The target is an SCP domain-containing protein from Actinomycetes.

Target sequence: MNSQRSKAGCRAVRANSALQTAAQRHSADMAAKDYFSHTSKDGRTFADRIRAAGYRGSTIGENIAAGQSTASAVMRSWMASSGHRANILNCSFTALGVGHATGGSYGHYWTQDFGG

Starting nanobody, numbered sequentially along the chain: EVKLVESGGGLVQPGGSLRLSCAASGGTFSTDIMGWYRQTPGKQRDLVADIGSVGDTDYGDSVKGRFTISRDNTKNTVYLQMNSLKPEDTAVYYCARYAVVERRGSSRARQYWGQGTQVTVSS

A model of the two together, with the target as the first chain:
């Protein structure tokens, strides 16, 4: 990820424990309850999940994906999608958390949570 | 475009009450986190209260039990009921909105601020 950001002129993002917790919980929830959405089945948005994990920032973002079995495969898919790529290349973000879980109909569920 | 319009500030005596309102336009209000922050000169903005998209609330320690945040998704409005006001509550109060945009597998939210409304608690 930070290689792609450097090519776009952005500073590297740093791992953040609150974002990591939110991202991992969401991937695990999607896998366990077999759904694929930014909105959890209890009605919470990604912003609600990040708030609940204790992160506060001026801007946040989230990418999700399902089915890809490796981090490199999911990264290629995200960079090929303009919406997902826009989050990855958003220079306002300074922090990142990543989640991955197995299960569900798609087999693999991935979450990137960004903060700035 | 996201806009926030605050109202309800003013001068009130200690022990009095005020109700702040914040009307939001643009985006989808029901998915957003709404909140109130306050700022005194020389200090950073402090959280007074916020309310998530499912109605869960948080309060700053100094206002818990005295202030109540609520939202009306049909009017795209968030309220702050402030009771038992103290001189220490004197500040500029800002409405805050985390405007959520969800698109097929990617989402973002950024914080937007109102212009602020002055609340002064003085005898």

Every gain, loss or lack of effect described here, like every structure, is a computational estimate rather than a measurement.

## Position 108

What happens if we change R to F at position 108, in the binder's CDR3?

Result: Predicted affinity is about the same, and the starting design remains the baseline. R108 only grazes target F46, I60, G61 and N87, whereas the ring rests against target T59 and F93. Binder S106 also gains a hydrogen bond to the backbone of target G83. These added contacts bring no clear benefit.

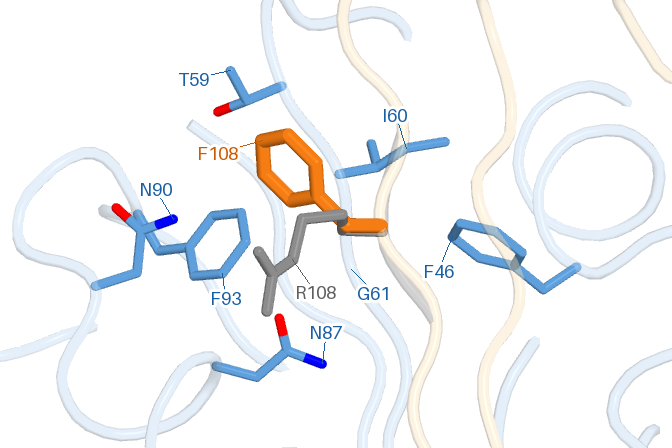
R to F at position 108, with the old side chain gray, the new one orange and target residues, including T59 and F93, blue. These views use one predicted model apiece and draw its polar contacts as dashes; some don't hold up in repeat predictions, and the text doesn't count them.

## Position 54

How does the binder respond to V to G at position 54, in CDR2?

Result: The mutant scores below the baseline, so V54 stays. Valine lies against target G43 and R44. Glycine has no side chain to offer them and may loosen the loop, but the mutant cannot be placed reliably on the target, so this explanation is tentative.

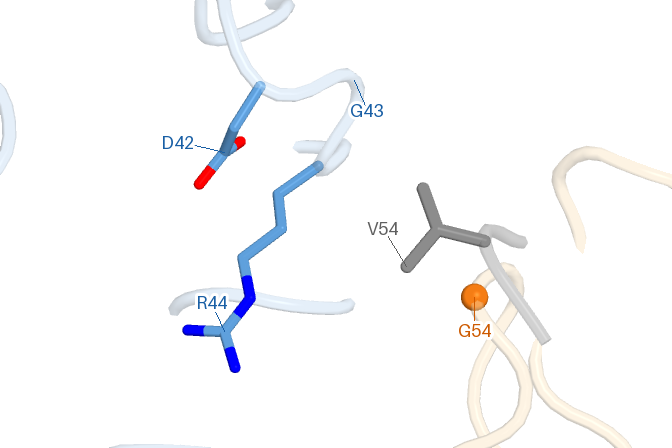
V to G at position 54, beside target D42, G43 and R44.

## Position 107

What does removing a CDR3 hydroxyl do, with S to A at position 107?

Result: Predicted affinity increases, and A107 enters the baseline. Serine's hydrogen bond to target H38 disappears, but alanine still nestles against target H38 and F46 and keeps the backbone bonds to E62 and N87. Elsewhere, binder D56 loses its salt bridge to target R44. Perhaps the hydroxyl costs more to strip of water than its bond repays.

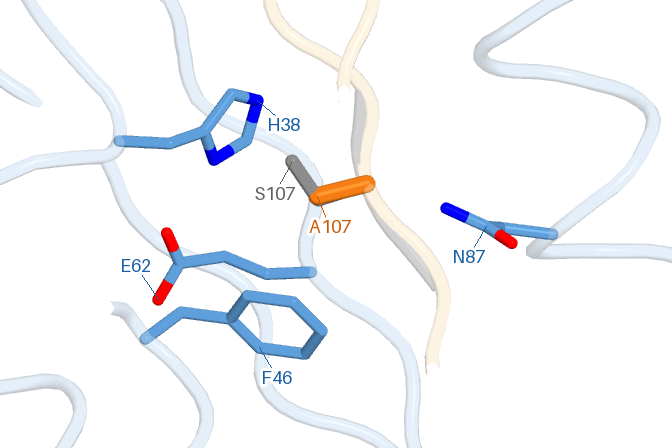
S to A at position 107, among target H38, F46, E62 and N87.

## Position 108 again

With A107 in place, what comes of R to I at position 108?

Result: The modelled interface improves, and I108 is carried forward. Arginine's glancing contacts give way to packing against target T59 and F93. Binder D56 regains its salt bridge to target R44, while binder E102 and A109 lose hydrogen bonds to target T39 and T59, respectively.

Phenylalanine reaches the same partners without a gain. A compact, branched side chain may fit better, although the two mutants come from different baselines.

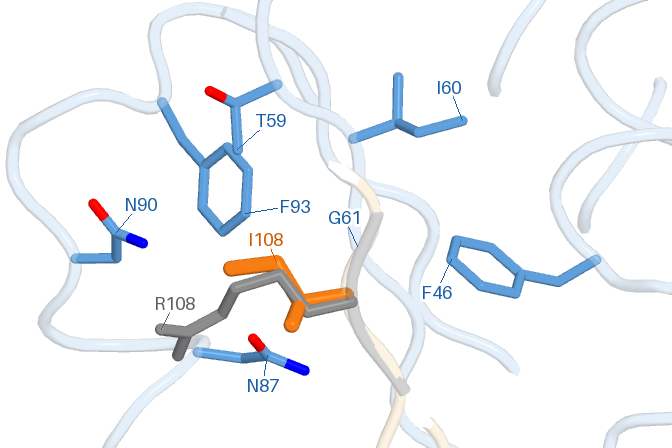
R to I at position 108, near target T59, I60 and F93.

## Position 54 again

What if we add a negative charge, with V to D at position 54?

Result: This mutant is a poorer predicted binder and is set aside. Aspartate forms a salt bridge with target R44, but gives up valine's contact with target G43 and sits near the negative target D48. Binder D56, meanwhile, loses both its own bridge to R44 and its closeness to D48. One bridge thus replaces another, probably leaving nothing to pay for the lost packing.

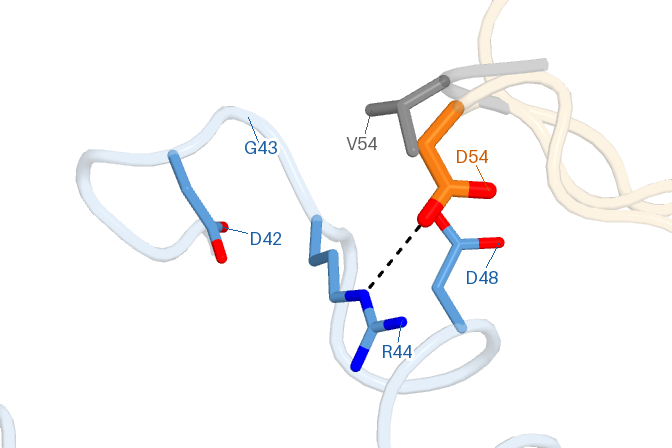
V to D at position 54, with target G43, R44 and D48.

## Positions 98 and 111

How do two CDR3 changes fare together, Y to L at position 98 and Q to M at position 111?

Result: Predicted affinity increases greatly, and both join the baseline. Leucine keeps tyrosine's contact with target I60 but drops its packing and hydrogen bond with target G57. Methionine, like glutamine, lies against target S58 and pairs with its backbone. Binder S106 gains a hydrogen bond to target G83.

Less polar side chains may suit this patch, but we cannot divide the credit between the two changes.

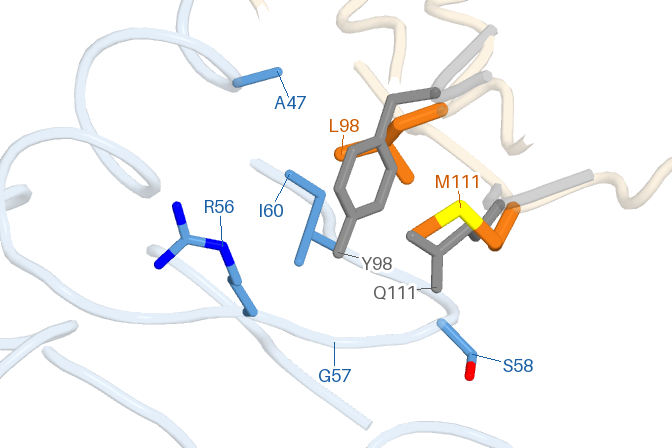
Y to L at position 98 and Q to M at position 111, near target G57, S58 and I60.

## Positions 33 and 107

What follows from I to S at position 33, in CDR1, together with A to H at position 107?

Result: The modelled interface deteriorates sharply, and neither change is kept. Position 33 trades packing against target A47 and R51 for a hydrogen bond to target D48. H107 bonds to target H38 but loses the backbone bond to N87. Although binder L98 now reaches target A47, binder D50 and D56 lose backbone bonds to target R51, as does binder G105 to H38.

Lost nonpolar cover at 33, crowding at 107, or both could be responsible.

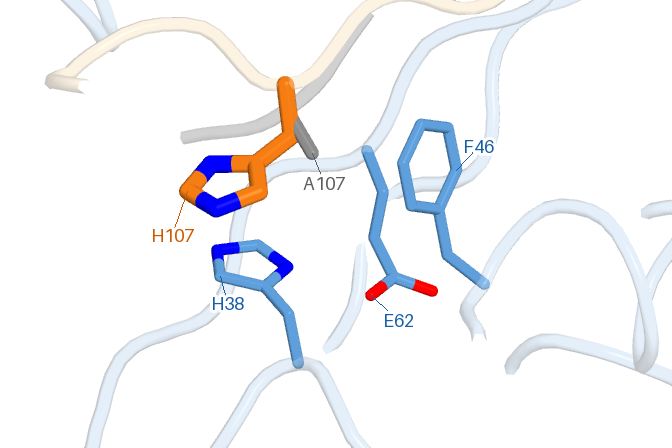
A to H at position 107, beside target H38, F46 and E62.

## Position 111

Where does M to R at position 111 leave us?

Result: The mutant scores about level with the baseline, which retains M111. Arginine preserves the packing and backbone pairing with target S58 and adds a hydrogen bond to the backbone of target G57, while binder S106 loses its bond to target G83. The backbone pairing, shared by all three residues seen here, may matter more than the side chain.

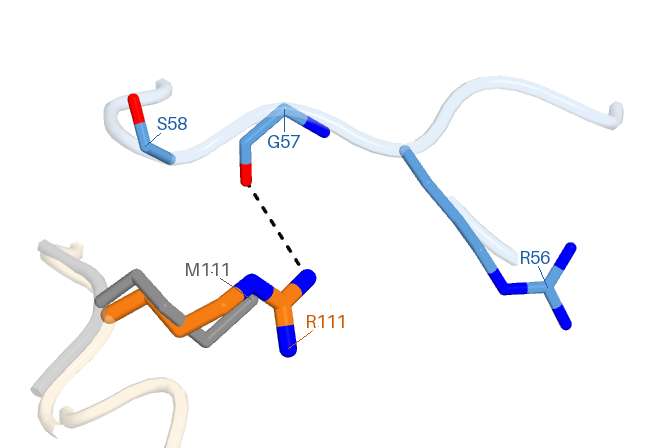
M to R at position 111, alongside target R56, G57 and S58.

## Position 98

What is the effect of L to R at position 98?

Result: Predicted affinity decreases, so L98 stays. Arginine still touches target I60 and adds hydrogen bonds to the backbones of target G57 and S58, while the bond from binder S106 to target G83 goes. Holding a charge beside nonpolar I60 plausibly costs more than the new bonds return.

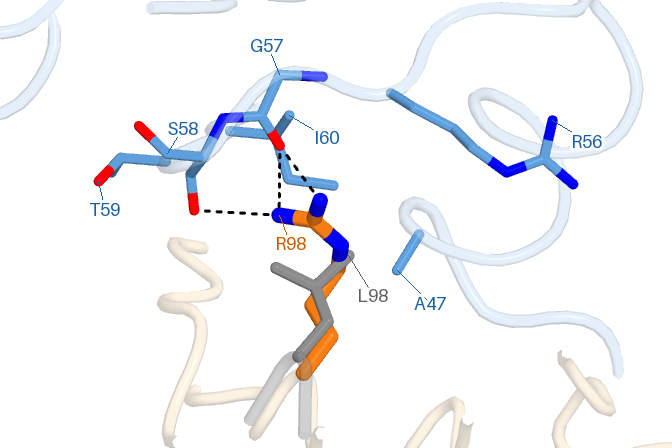
L to R at position 98, with target G57, S58 and I60.

## Position 98 again

And what about L to F at position 98?

Result: The mutant scores far below the baseline and is dropped. Leucine rests only on target I60, whereas the ring spreads across target S58, T59 and I60. Binder S106 again loses its bond to target G83, but that also happens in the neutral mutant at 111. The contacts do not explain so large a fall; a rigid ring may fit this space awkwardly.

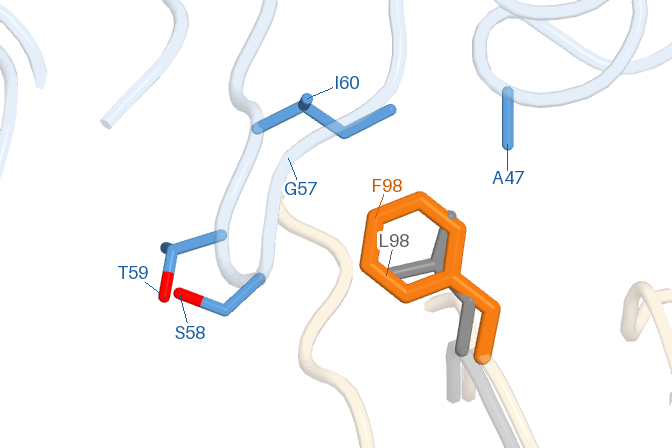
L to F at position 98, next to target S58, T59 and I60.

## Position 102

What happens when CDR3 loses a charge, through E to M at position 102?

Result: This is a better predicted binder, and it becomes the baseline. Glutamate, already without its hydrogen bond to target T39, simply leans on target H38. Methionine reaches both H38 and target F46, and its flexible, nonpolar chain probably suits these rings better. The gain comes even though binder S106 loses its bond to target G83.

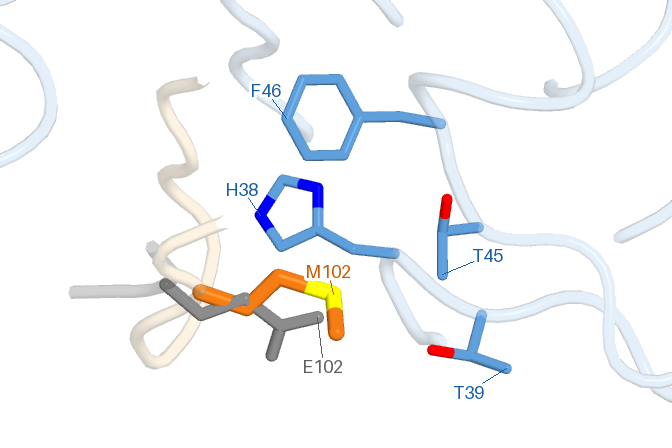
E to M at position 102, near target H38, T39 and F46.

## Positions 53 and 58

In CDR2, what do S to Y at position 53 and D to N at position 58 do together?

Result: Predicted affinity decreases steeply, and the baseline stands. Tyrosine keeps the backbone bond to target D48 but loses serine's side-chain bond to it. Uncharged asparagine gives up the salt bridge to target R56 and only brushes R51 and R56. Binder V54 also slips off target G43. Each change removes a polar contact, so either or both may be to blame.

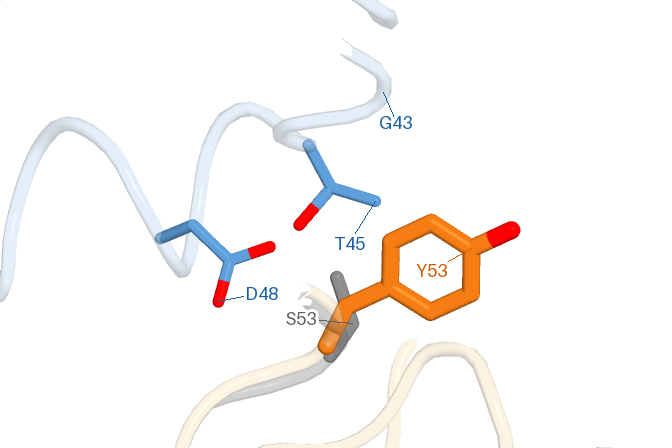
S to Y at position 53, with target G43, T45 and D48.

## Position 106

How does S to M at position 106 compare with the baseline?

Result: There is no appreciable difference in predicted affinity, and S106 remains. Methionine stays against target G83 but loses serine's contact with target H84 and its backbone bond to H38. Binder G105 also stops pairing with target I64. Why these losses cost so little is unclear from the contacts.

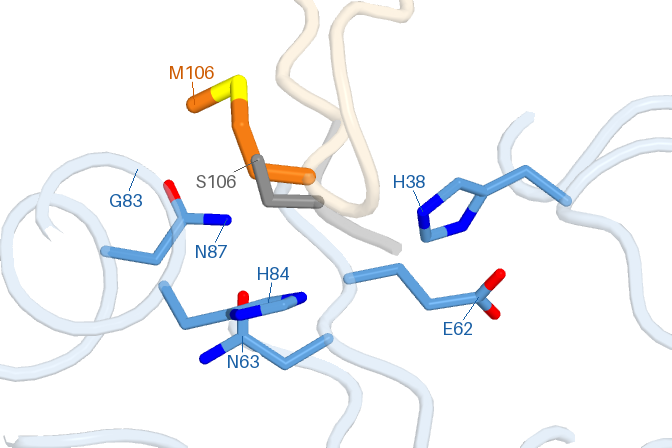
S to M at position 106, near target H38, G83 and H84.

## Position 50

What does a longer acid do, with D to E at position 50?

Result: The modelled interface is about as good as before, so D50 stays. Both acids form salt bridges with target R51 and R56, which may explain the tolerance. Binder Y37 gains a hydrogen bond to R56. Against that, R51 loses its bonds to the binder's backbone at 50 and 56 and its bridge to binder D56, and binder I108 leaves target T59.

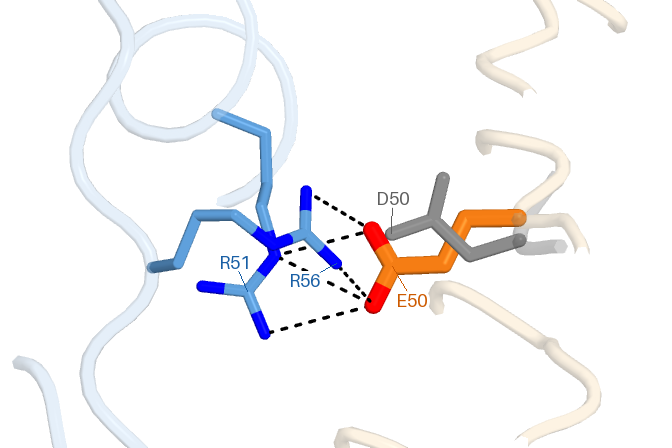
D to E at position 50, with target R51 and R56.

## Positions 31 and 105

What should we expect from T to Y at position 31 combined with G to H at position 105?

Result: The mutant roughly ties with the baseline, and neither change is adopted. Tyrosine settles against target T45, which threonine scarcely reaches. Histidine adds packing with target F36 and I64 while keeping glycine's backbone bonds to H38, H84 and I64. There seems to be room for both, but the pair brings no clear predicted gain.

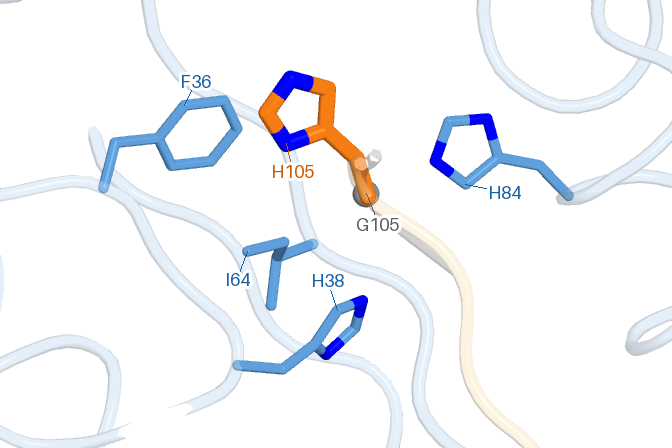
G to H at position 105, among target F36, H38, I64 and H84.

## Position 103

What difference does R to S at position 103 make?

Result: Predicted affinity holds about steady, and R103 is retained. Arginine only skims target H38 and G83, and serine makes no lasting contact, suggesting that this side chain contributes little.

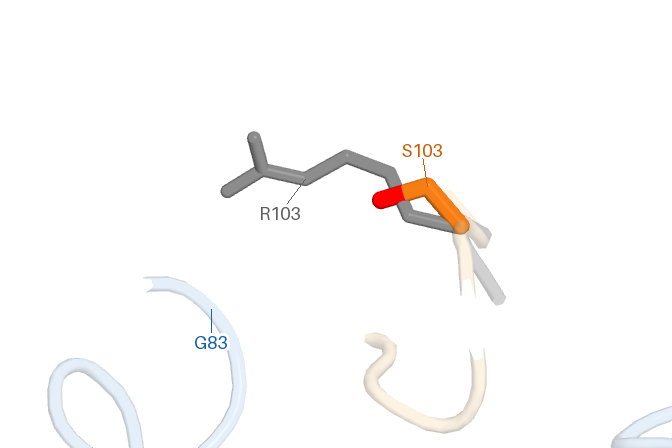
R to S at position 103, near target G83.

## What does this target want?

The best design carries L98, M102, A107, I108 and M111. It is a far better predicted binder than the start, with a confidently modelled interface.

Its sequence: EVKLVESGGGLVQPGGSLRLSCAASGGTFSTDIMGWYRQTPGKQRDLVADIGSVGDTDYGDSVKGRFTISRDNTKNTVYLQMNSLKPEDTAVYYCARLAVVMRRGSAIARMYWGQGTQVTVSS

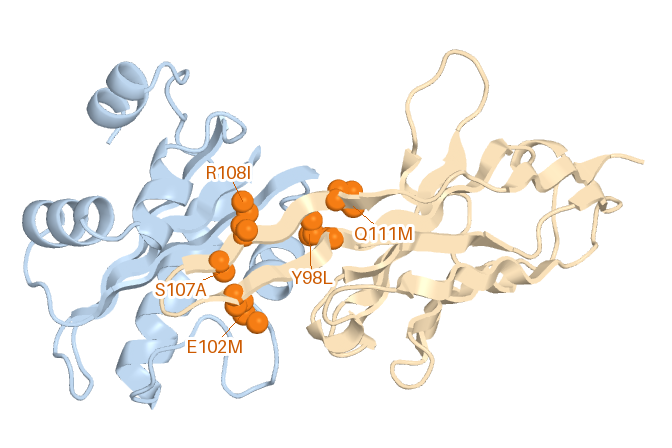
The whole final complex, with the target pale blue, the binder pale orange and side chains that differ from the start as orange spheres.

The predictions favor a CDR3 whose backbone at 105, 107, 109 and 111 pairs with target I64, E62, I60 and S58, respectively. Around it they favor nonpolar side chains of fitting size: leucine at 98 against target I60, methionine at 102 and alanine at 107 against target H38 and F46, and isoleucine at 108 against target T59 and F93.

Elsewhere, they favor keeping binder I33 against target A47 and R51, binder V54 against target G43 and R44, a small hydrogen-bond donor at 53 for target D48, and acids at 50 and 58 facing the target's arginines. The evidence for 33, 53 and 58 comes only from paired changes. Binder positions 31, 103, 105, 106 and 111 tolerate the alternatives tried.

The predictions disfavor arginine or phenylalanine at 98, glycine or aspartate at 54, and the binder pairs S33 with H107 and Y53 with N58. On this target, an extra contact alone is a poor guide to predicted affinity.